Shaping an antibody Fv against a YdeI/OmpD-associated family protein

A glutamine near the end of a helix, followed directly by a glutamate and an aspartate, is the landmark of this site on a bacterial YdeI/OmpD-associated family protein. The binder is an antibody Fv, with its heavy chain (HC) and light chain (LC) each numbered sequentially. Every structure here, and every gain, loss or tie, is computed rather than measured.

Target: MRKKSVLTLPTNLRNVLIQEDVLAAYEARPFYQRNDYIQWIAGAKRVETANKRIAQMVEELRSGNIYMNMAYNRGKD

Starting design: VH: EVQLVESGAEVKKPGSSVKVSCKASGGTSNDYRMSWVRQAPGQGLEWMGRIYIKYGIKRYAQKFQGRVTITADESTSTAYMELSSLRSEDTAVYYCARRDLNEGNKESEYWGQGTTVTVSS VL: QSALTQPASVSGSLGQSVTISCTGTSSDAGRLKDVSWYQQHPGKAPNLMIYDTVRASGVSNRFSGSKSGNTASLTISGLQAEDEADYYCSSLLGGGIRVFGGGTKLTVL

Folding the sequences together gives this model.
């Protein structure tokens, strides 16, 4: 599903992305990926699960070509 | 108040490894970063790497990539730094440093007393 | 050599102000992020003074940090004898890696 606008990045998650120097990489992602990350993390029932999803998001943003364990073409093609 | 106590001084031979521990007391949160910083005699501070405890995210300075391993055991509130393939230039004081986010979004940082590692033939 | 340049030494008289600079290289222009300042007295561990231009908990308001372009500055006003120490800056680089400057010895005259 695509949204017309990007969901607001929660403050605590934004701080993690800054500390890991991946905020620019996040902002370069398509709207649907950014929204999906936020919803995916927010949907975690347990803190341990949320933390693992945040760590996975950080590592995927560092690699630049992975989206939720799937290969993803970074270009607009 | 968080206190960090490091393991005792070590004398090592070249080619061996050292593992320094850093035990935290007084903290109740795992939302912190534990860094390792060394200082050779008469020299400045050198950042080695860091673990973001809550998320298990590790970062290493490029100079130490492949030689340093940073780990943590939350059940004992202890972080570890292991440096392999030691050389004489690794002789230094090794500090652990913990940075916490406190109330009002202020940050506090706590340092261990330092562990002297001497590498000599 | 460090990616952050600090003067080797600075001096100031009791009661005066002093400023210590921390400059990224030209290849790192505009890349100073989350700059921190540390004070280290001889034989002691470093102590965090400033993080991202904000004073750390318990630090005197005589210490202030600022940043302009690729240069960060630590200003110490109302110099006291106890301010005589080594001062280090650090900056967050890409990939969540930090680096320290080479350090500045402050002498209080």
């Amino acid at each position: 599903m695509r949204k017309k606008s990007v969901l607001t990045l929660p403050t605590n998650l934004r701080n993690v992305l800054i500390q890991e120097d991946v905020l620019a990489a996040y902002e370069a992602r398509p709207f649907y990926q950014r929204n999906d990350y936020i919803q995916w993390i927010a949907g975690a029932k347990r803190v341990e699960t949320a933390n693992k999803r945040i760590a996975q998001m950080v590592e995927e943003l560092r690699s630049g070509n992975i989206y939720m364990n799937m290969a993803y073409n970074r270009g607009k093609d | 108040e968080v206190q960090l106590v490091e393991s005792g001084a070590e004398v090592k031979k070249p080619g061996s490894s050292v593992k320094v521990s850093c035990k935290a007391s007084g903290g109740t949160s795992n939302d912190y970063r534990m860094s390792w910083v060394r200082q050779a005699p008469g020299q400045g501070l050198e950042w080695m790497g860091r673990i973001y405890i809550k998320y298990g995210i590790k970062r290493y300075a490029q100079k130490f990539q492949g030689r340093v391993t940073i780990t943590a055991d939350e059940s004992t509130s202890t972080a570890y730094m292991e440096l392999s393939s030691l050389r004489s230039e690794d002789t230094a004081v090794y500090y652990c440093a913990r940075r916490d986010l406190n109330e009002g979004n202020k940050e506090s940082e706590y340092w261990g007393q330092g562990t002297t590692v001497t590498v000599s033939s | 050599q460090s990616a952050l340049t600090q003067p080797a030494s600075v001096s100031g008289s009791l009661g005066q102000s002093v400023t210590i600079s921390c400059t990224g290289t030209s290849s790192d222009a505009g890349r100073l992020k989350d700059v921190s300042w540390y004070q280290q007295h001889p034989g002691k561990a470093p102590n965090l003074m400033i993080y991202d231009t904000v004073r750390a908990s318990g630090v005197s308001n005589r210490f202030s940090g600022s940043k302009s372009g690729n240069t960060a500055s630590l200003t110490i006003s109302g110099l006291q004898a106890e301010d005589e120490a080594d001062y280090y800056c650090s900056s967050l680089l890409g990939g969540g890696i930090r680096v320290f400057g080479g350090g500045t010895k402050l002498t209080v005259l």

At the outset, HC R33 hydrogen-bonds to that glutamine, target Q19, and LC L92 rests against it. HC R50 and R59 form salt bridges with target E20, as LC K33 does with target D21. HC Y52, K54, Y55 and I57 cover a helical patch that includes target V16, N51, I54, A55 and V58.

The first step swaps R to Y at position 33, in HC CDR-H1. Per the model, this probably impairs recognition severely. The arginine both lies against target Q19 and hydrogen-bonds to it, while the tyrosine variant cannot be placed reliably. A rigid ring may fit poorly where a flexible chain sat.

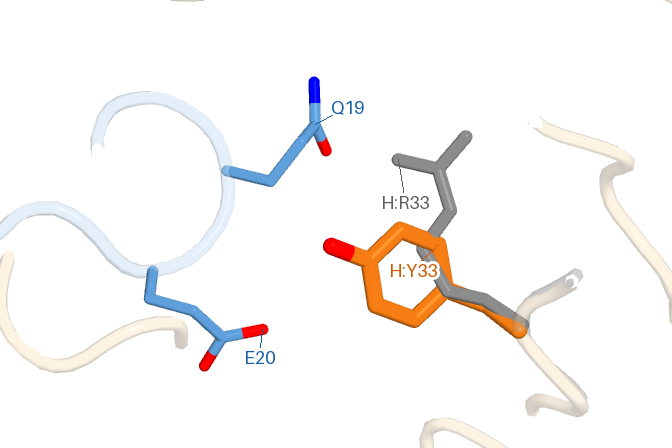
HC R to Y at position 33, overlaid on the earlier pose near target Q19 and E20, with the old side chain gray, the new one orange and target residues blue. Each close-up shows one of several predicted models, with close polar atoms joined by dashes; a bond that most other predictions lack is treated as absent in the text.

The next step combines HC R to Y at position 33 with R to F at position 50 and Y to V at position 52, both in CDR-H2. Swapping these in is expected to leave a much weaker binder. Again no trustworthy pose emerges. Phenylalanine cannot keep the salt bridge to target E20, and valine has less reach toward target V16, but the tyrosine is already damaging alone, so their share is unclear.

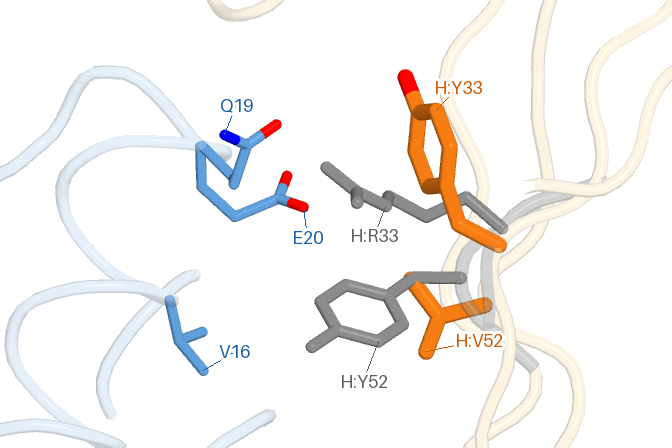
HC Y to V at position 52 and R to Y at position 33, overlaid on the earlier pose near target V16, Q19 and E20.

Further along HC CDR-H2 comes I to Q at position 57. The prediction places it far below the running best, still the starting design. Isoleucine nestles against target E20, A55 and V58, and with glutamine the model finds no convincing arrangement. A polar amide is probably a poor partner for those alanine and valine methyl groups.

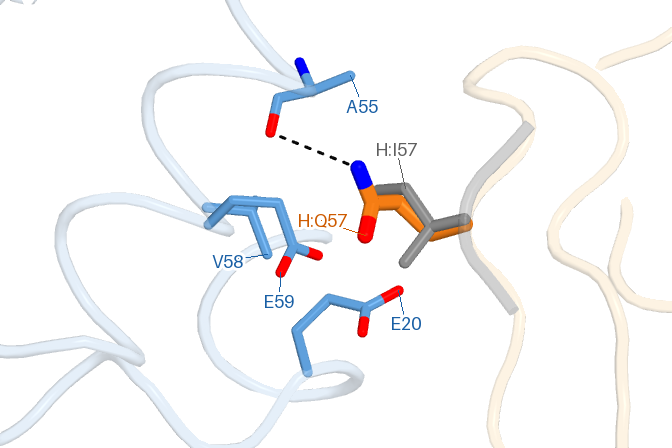
HC I to Q at position 57, with target E20, A55, V58 and E59.

The LC then takes K to R at position 33 in CDR-L1, with L to M at position 92 and G to S at position 94 in CDR-L3. Together they increase predicted affinity and become the running best. Arginine keeps the salt bridge to target D21, and methionine lies against D21 where leucine met target Q19. Serine, like glycine, only grazes D21. A better fit around the aspartate is plausible, though no single swap can be credited.

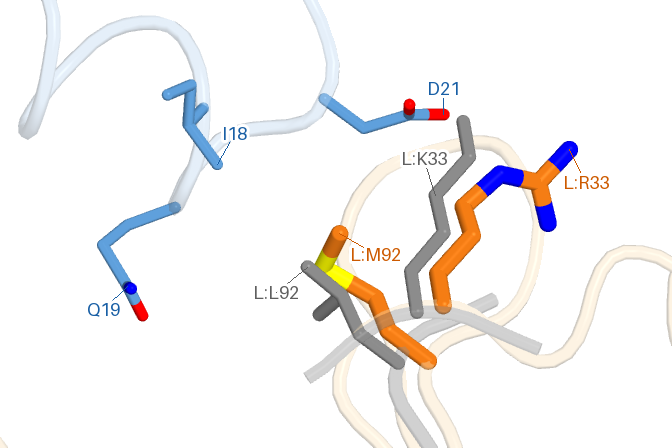
LC L to M at position 92 and K to R at position 33, with target I18, Q19 and D21.

For HC Y to Q at position 55 with I to L at position 57, the computed call is greatly weakened binding. The old pair covers target V16, E20, N51, I54, A55 and V58. In the variant the Fv docks differently, with glutamine on target I18 and leucine on I18 and Q19. That suggests the original pair helps hold CDR-H2 on its patch.

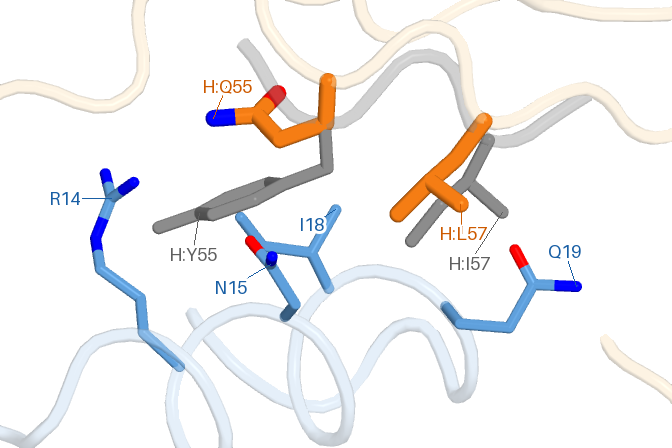
HC I to L at position 57 and Y to Q at position 55 near target R14, N15, I18 and Q19, with the old binder overlaid on the new pose.

Next is HC Y to A at position 52. The model says this probably enhances recognition, and it is carried forward. The ring's contact with target V16 goes, and alanine merely brushes target E20. Elsewhere, though, HC L101 settles against target N15, and the LC G95 backbone gains a hydrogen bond to target R62. Removing bulk seems to let other loops seat better.

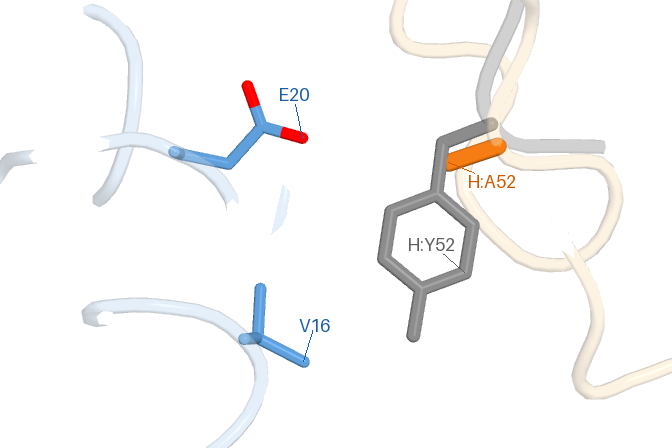
HC Y to A at position 52, with target V16 and E20.

Swapping HC R to S at position 33 is predicted to leave a weaker binder. Serine hardly reaches target Q19, against which the arginine lay. HC R50 and L101 move onto Q19, and L101 trades its packing against target N15 for a backbone hydrogen bond. Apparently this does not make up for the missing side chain.

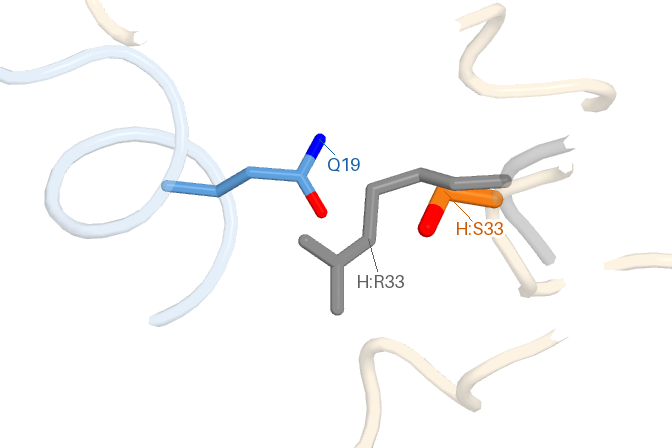
HC R to S at position 33, with target Q19.

The following step joins HC R to L at position 59 with LC R to S at position 33 and LC S to F at position 94. The calculation puts it far below the running best. The HC arginine's salt bridges to target E20 and E59 disappear, as does the LC arginine's to target D21. The pose changes, bringing leucine to target Q19, serine to R62 and phenylalanine to I54 and A55. The lost charges likely helped orient the Fv, although the new ring may also draw it away.

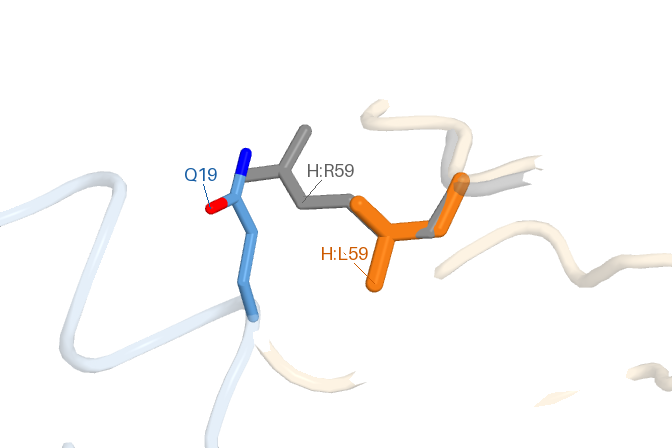
HC R to L at position 59 near target Q19, with the old binder overlaid on the new pose.

Within LC CDR-L3, G to K at position 96 decreases predicted affinity. Glycine skims target Q19, E20 and D21, so a positive charge might look attractive. But lysine forms no salt bridge and only brushes target D21 and R62, while HC R33 comes off target Q19 and HC L101 off N15. The added side chain may disturb the seating.

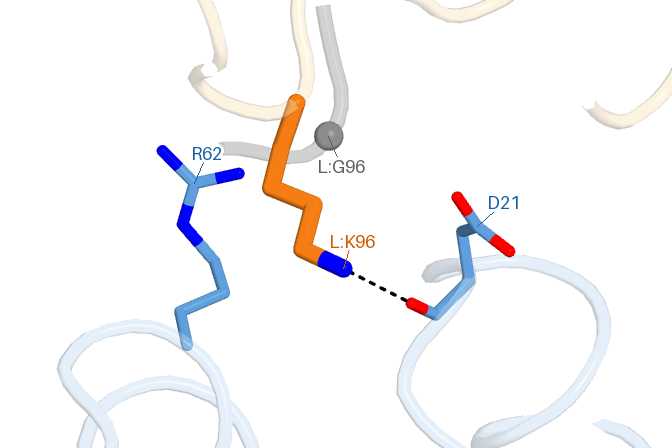
LC G to K at position 96 near target D21 and R62, with the old binder overlaid on the new pose.

For HC Y to F at position 55, HC G to D at position 56 and LC L to I at position 93, the computed call is essentially unchanged binding, so the running best stays. Phenylalanine covers target V16, N51 and I54 just as tyrosine does, suggesting that the hydroxyl is dispensable. HC position 56 has no lasting contact, and LC position 93 stays at the fringe of target D21. HC L101 loses its packing against target N15.

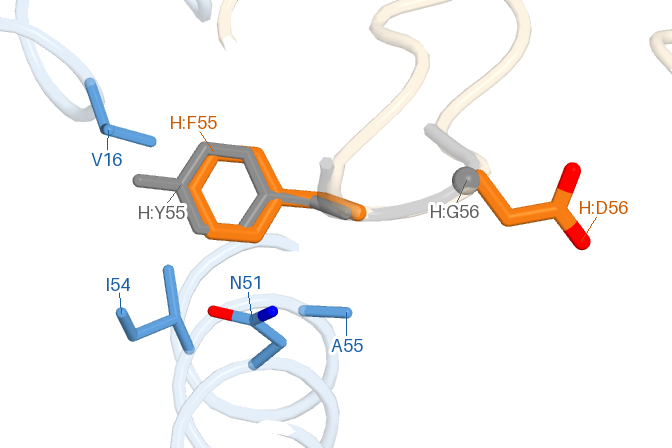
HC Y to F at position 55 and G to D at position 56, with target V16, N51, I54 and A55.

Now HC R to S at position 33 is paired with HC K to I at position 54. Per the model, the pair probably enhances recognition, and it becomes the running best. Serine now hydrogen-bonds to target Q19, and isoleucine takes over lysine's contact with target N51. HC R50 closes onto Q19, HC D31 hydrogen-bonds to target N12, and the HC L101 backbone to target N15. Since serine alone lost ground on this same design, isoleucine makes the difference here, perhaps by seating the loop more snugly. Whether it would help without serine is untested.

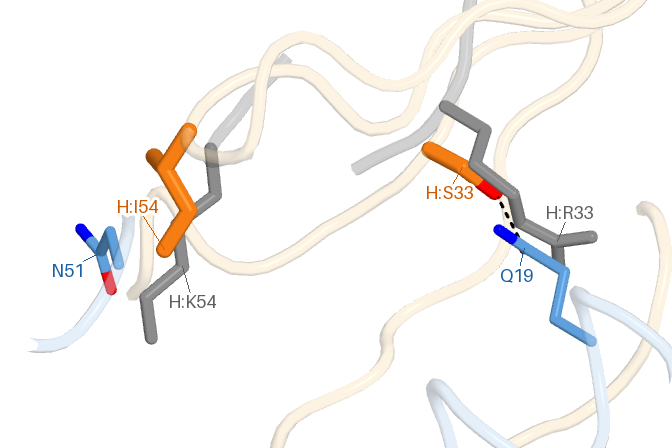
HC R to S at position 33 and K to I at position 54, with target Q19 and N51.

Swapping HC R to K at position 50, along with L to F at position 101 in CDR-H3, is expected to give a weaker binder. Lysine keeps the salt bridge to target E20, but hydrogen-bonds to the backbone of target Q19 where arginine packed against that residue. Phenylalanine only skims target N15 and Q19, which leucine fitted closely, and the hydrogen bonds from HC D31 and S33 go. Either swap could be responsible.

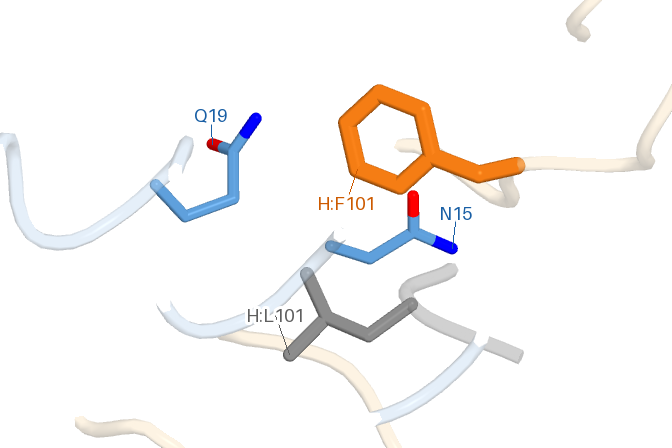
HC L to F at position 101 near target N15 and Q19, with the old binder overlaid on the new pose.

Also in HC CDR-H3 come N to D at position 102 and E to T at position 103. The prediction places them about level with the running best, and they are not kept. Aspartate stays as marginal to target T11, N12 and N15 as asparagine was. Threonine makes a backbone hydrogen bond to N15, which glutamate scarcely reached, without evident net benefit.

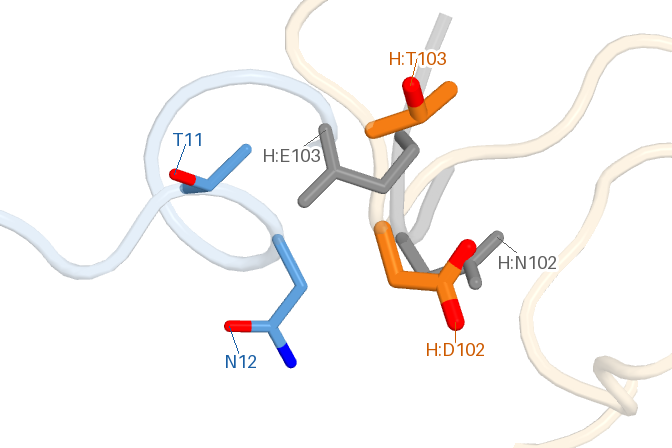
HC N to D at position 102 and E to T at position 103, with target T11 and N12.

Combining HC E to T at position 103 with LC A to L at position 29 and LC G to A at position 30 hardly alters predicted affinity, and the running best stands. The backbone hydrogen bond to target N15 appears again. Neither CDR-L1 position holds a contact before or after, which fits the neutral result.

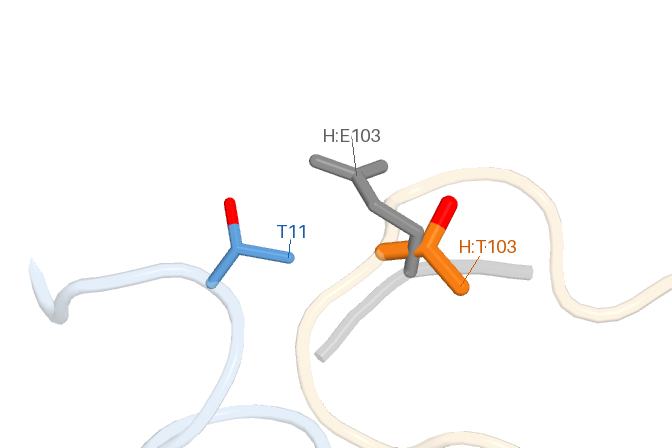
HC E to T at position 103, with target T11.

For HC A to H at position 52, the computed call is weakened binding. Alanine at this stage just brushes target Q19, and histidine brushes V16 and Q19, so the contacts explain little. With tyrosine also ranking below alanine, a ring may simply be too bulky here.

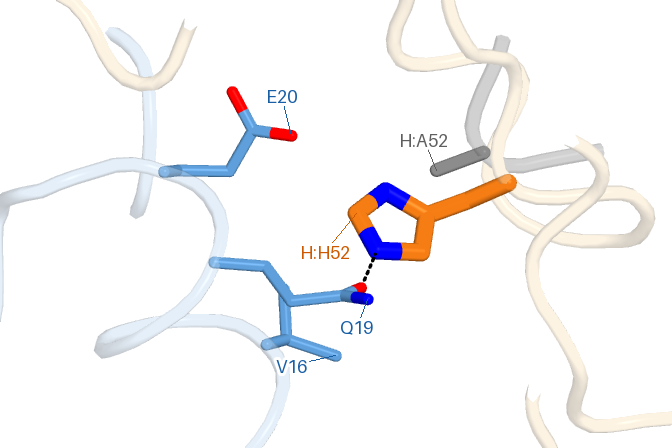
HC A to H at position 52, with target V16, Q19 and E20.

In the LC, G to V at position 96 probably impairs recognition severely, according to the model. Valine presses against target E20, which glycine only skimmed. Meanwhile HC D31 and L101 lose their hydrogen bonds to target N12 and N15, and HC R50 leaves target Q19. As with lysine, a side chain here seems to lever the HC out of place.

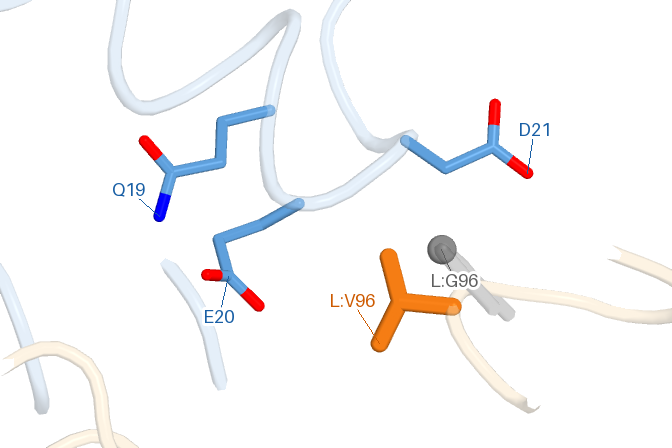
LC G to V at position 96, with target Q19, E20 and D21.

Swapping HC S to N at position 33 and HC L to V at position 101 is predicted to leave a weaker binder. Asparagine preserves the hydrogen bond to target Q19, but the shorter valine loses leucine's hold on N15 and Q19. HC D31 also lets go of target N12, and HC R50 of Q19. The contacts point toward valine, though the swaps are not separated.

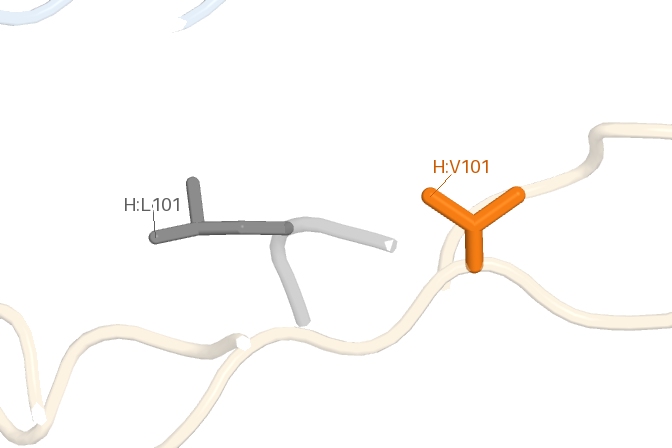
HC L to V at position 101, with the old binder overlaid on the new pose.

The overall best is the design from the step that paired HC S33 with HC I54, and it is predicted to bind far better than the start, with a confidently modelled interface. Its HC carries R to S at position 33, Y to A at position 52 and K to I at position 54. Its LC carries K to R at position 33, L to M at position 92 and G to S at position 94.

Final design: VH: EVQLVESGAEVKKPGSSVKVSCKASGGTSNDYSMSWVRQAPGQGLEWMGRIAIIYGIKRYAQKFQGRVTITADESTSTAYMELSSLRSEDTAVYYCARRDLNEGNKESEYWGQGTTVTVSS VL: QSALTQPASVSGSLGQSVTISCTGTSSDAGRLRDVSWYQQHPGKAPNLMIYDTVRASGVSNRFSGSKSGNTASLTISGLQAEDEADYYCSSMLSGGIRVFGGGTKLTVL

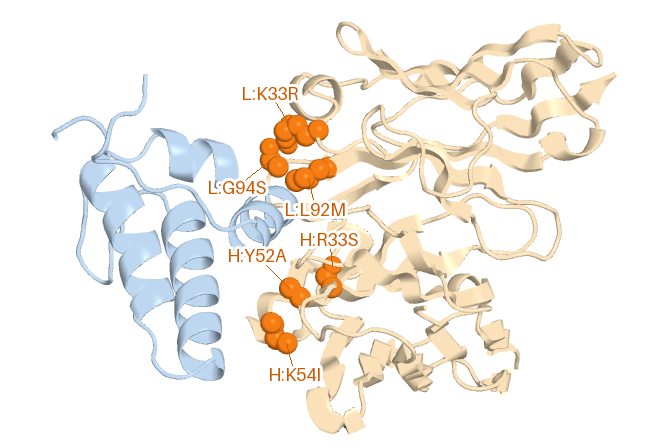
The final complex, with the target pale blue, the binder pale orange and side chains that differ from the start as orange spheres.

The predictions favor positive charge facing the target's acids, with HC R50 and R59 at target E20 and LC R33 at target D21. On the helical patch they favor nonpolar side chains: an aromatic ring at HC 55 and isoleucine at HC 54 and 57. Target Q19 is best enclosed by HC R50, R99 and L101 and LC M92, with a hydrogen bond from HC S33, a residue favored only alongside HC I54. Around the rim, hydrogen bonds run from HC D31 to target N12, from HC N105 and the L101 backbone to target N15, and from the LC G95 backbone to target D21 and R62.

They also favor leaving room, with alanine at HC 52 and glycine at LC 96. They argue against tyrosine at HC 33 and glutamine at HC 57 and, on the weaker evidence of combined swaps, against replacing HC L101 or the salt-bridging arginines.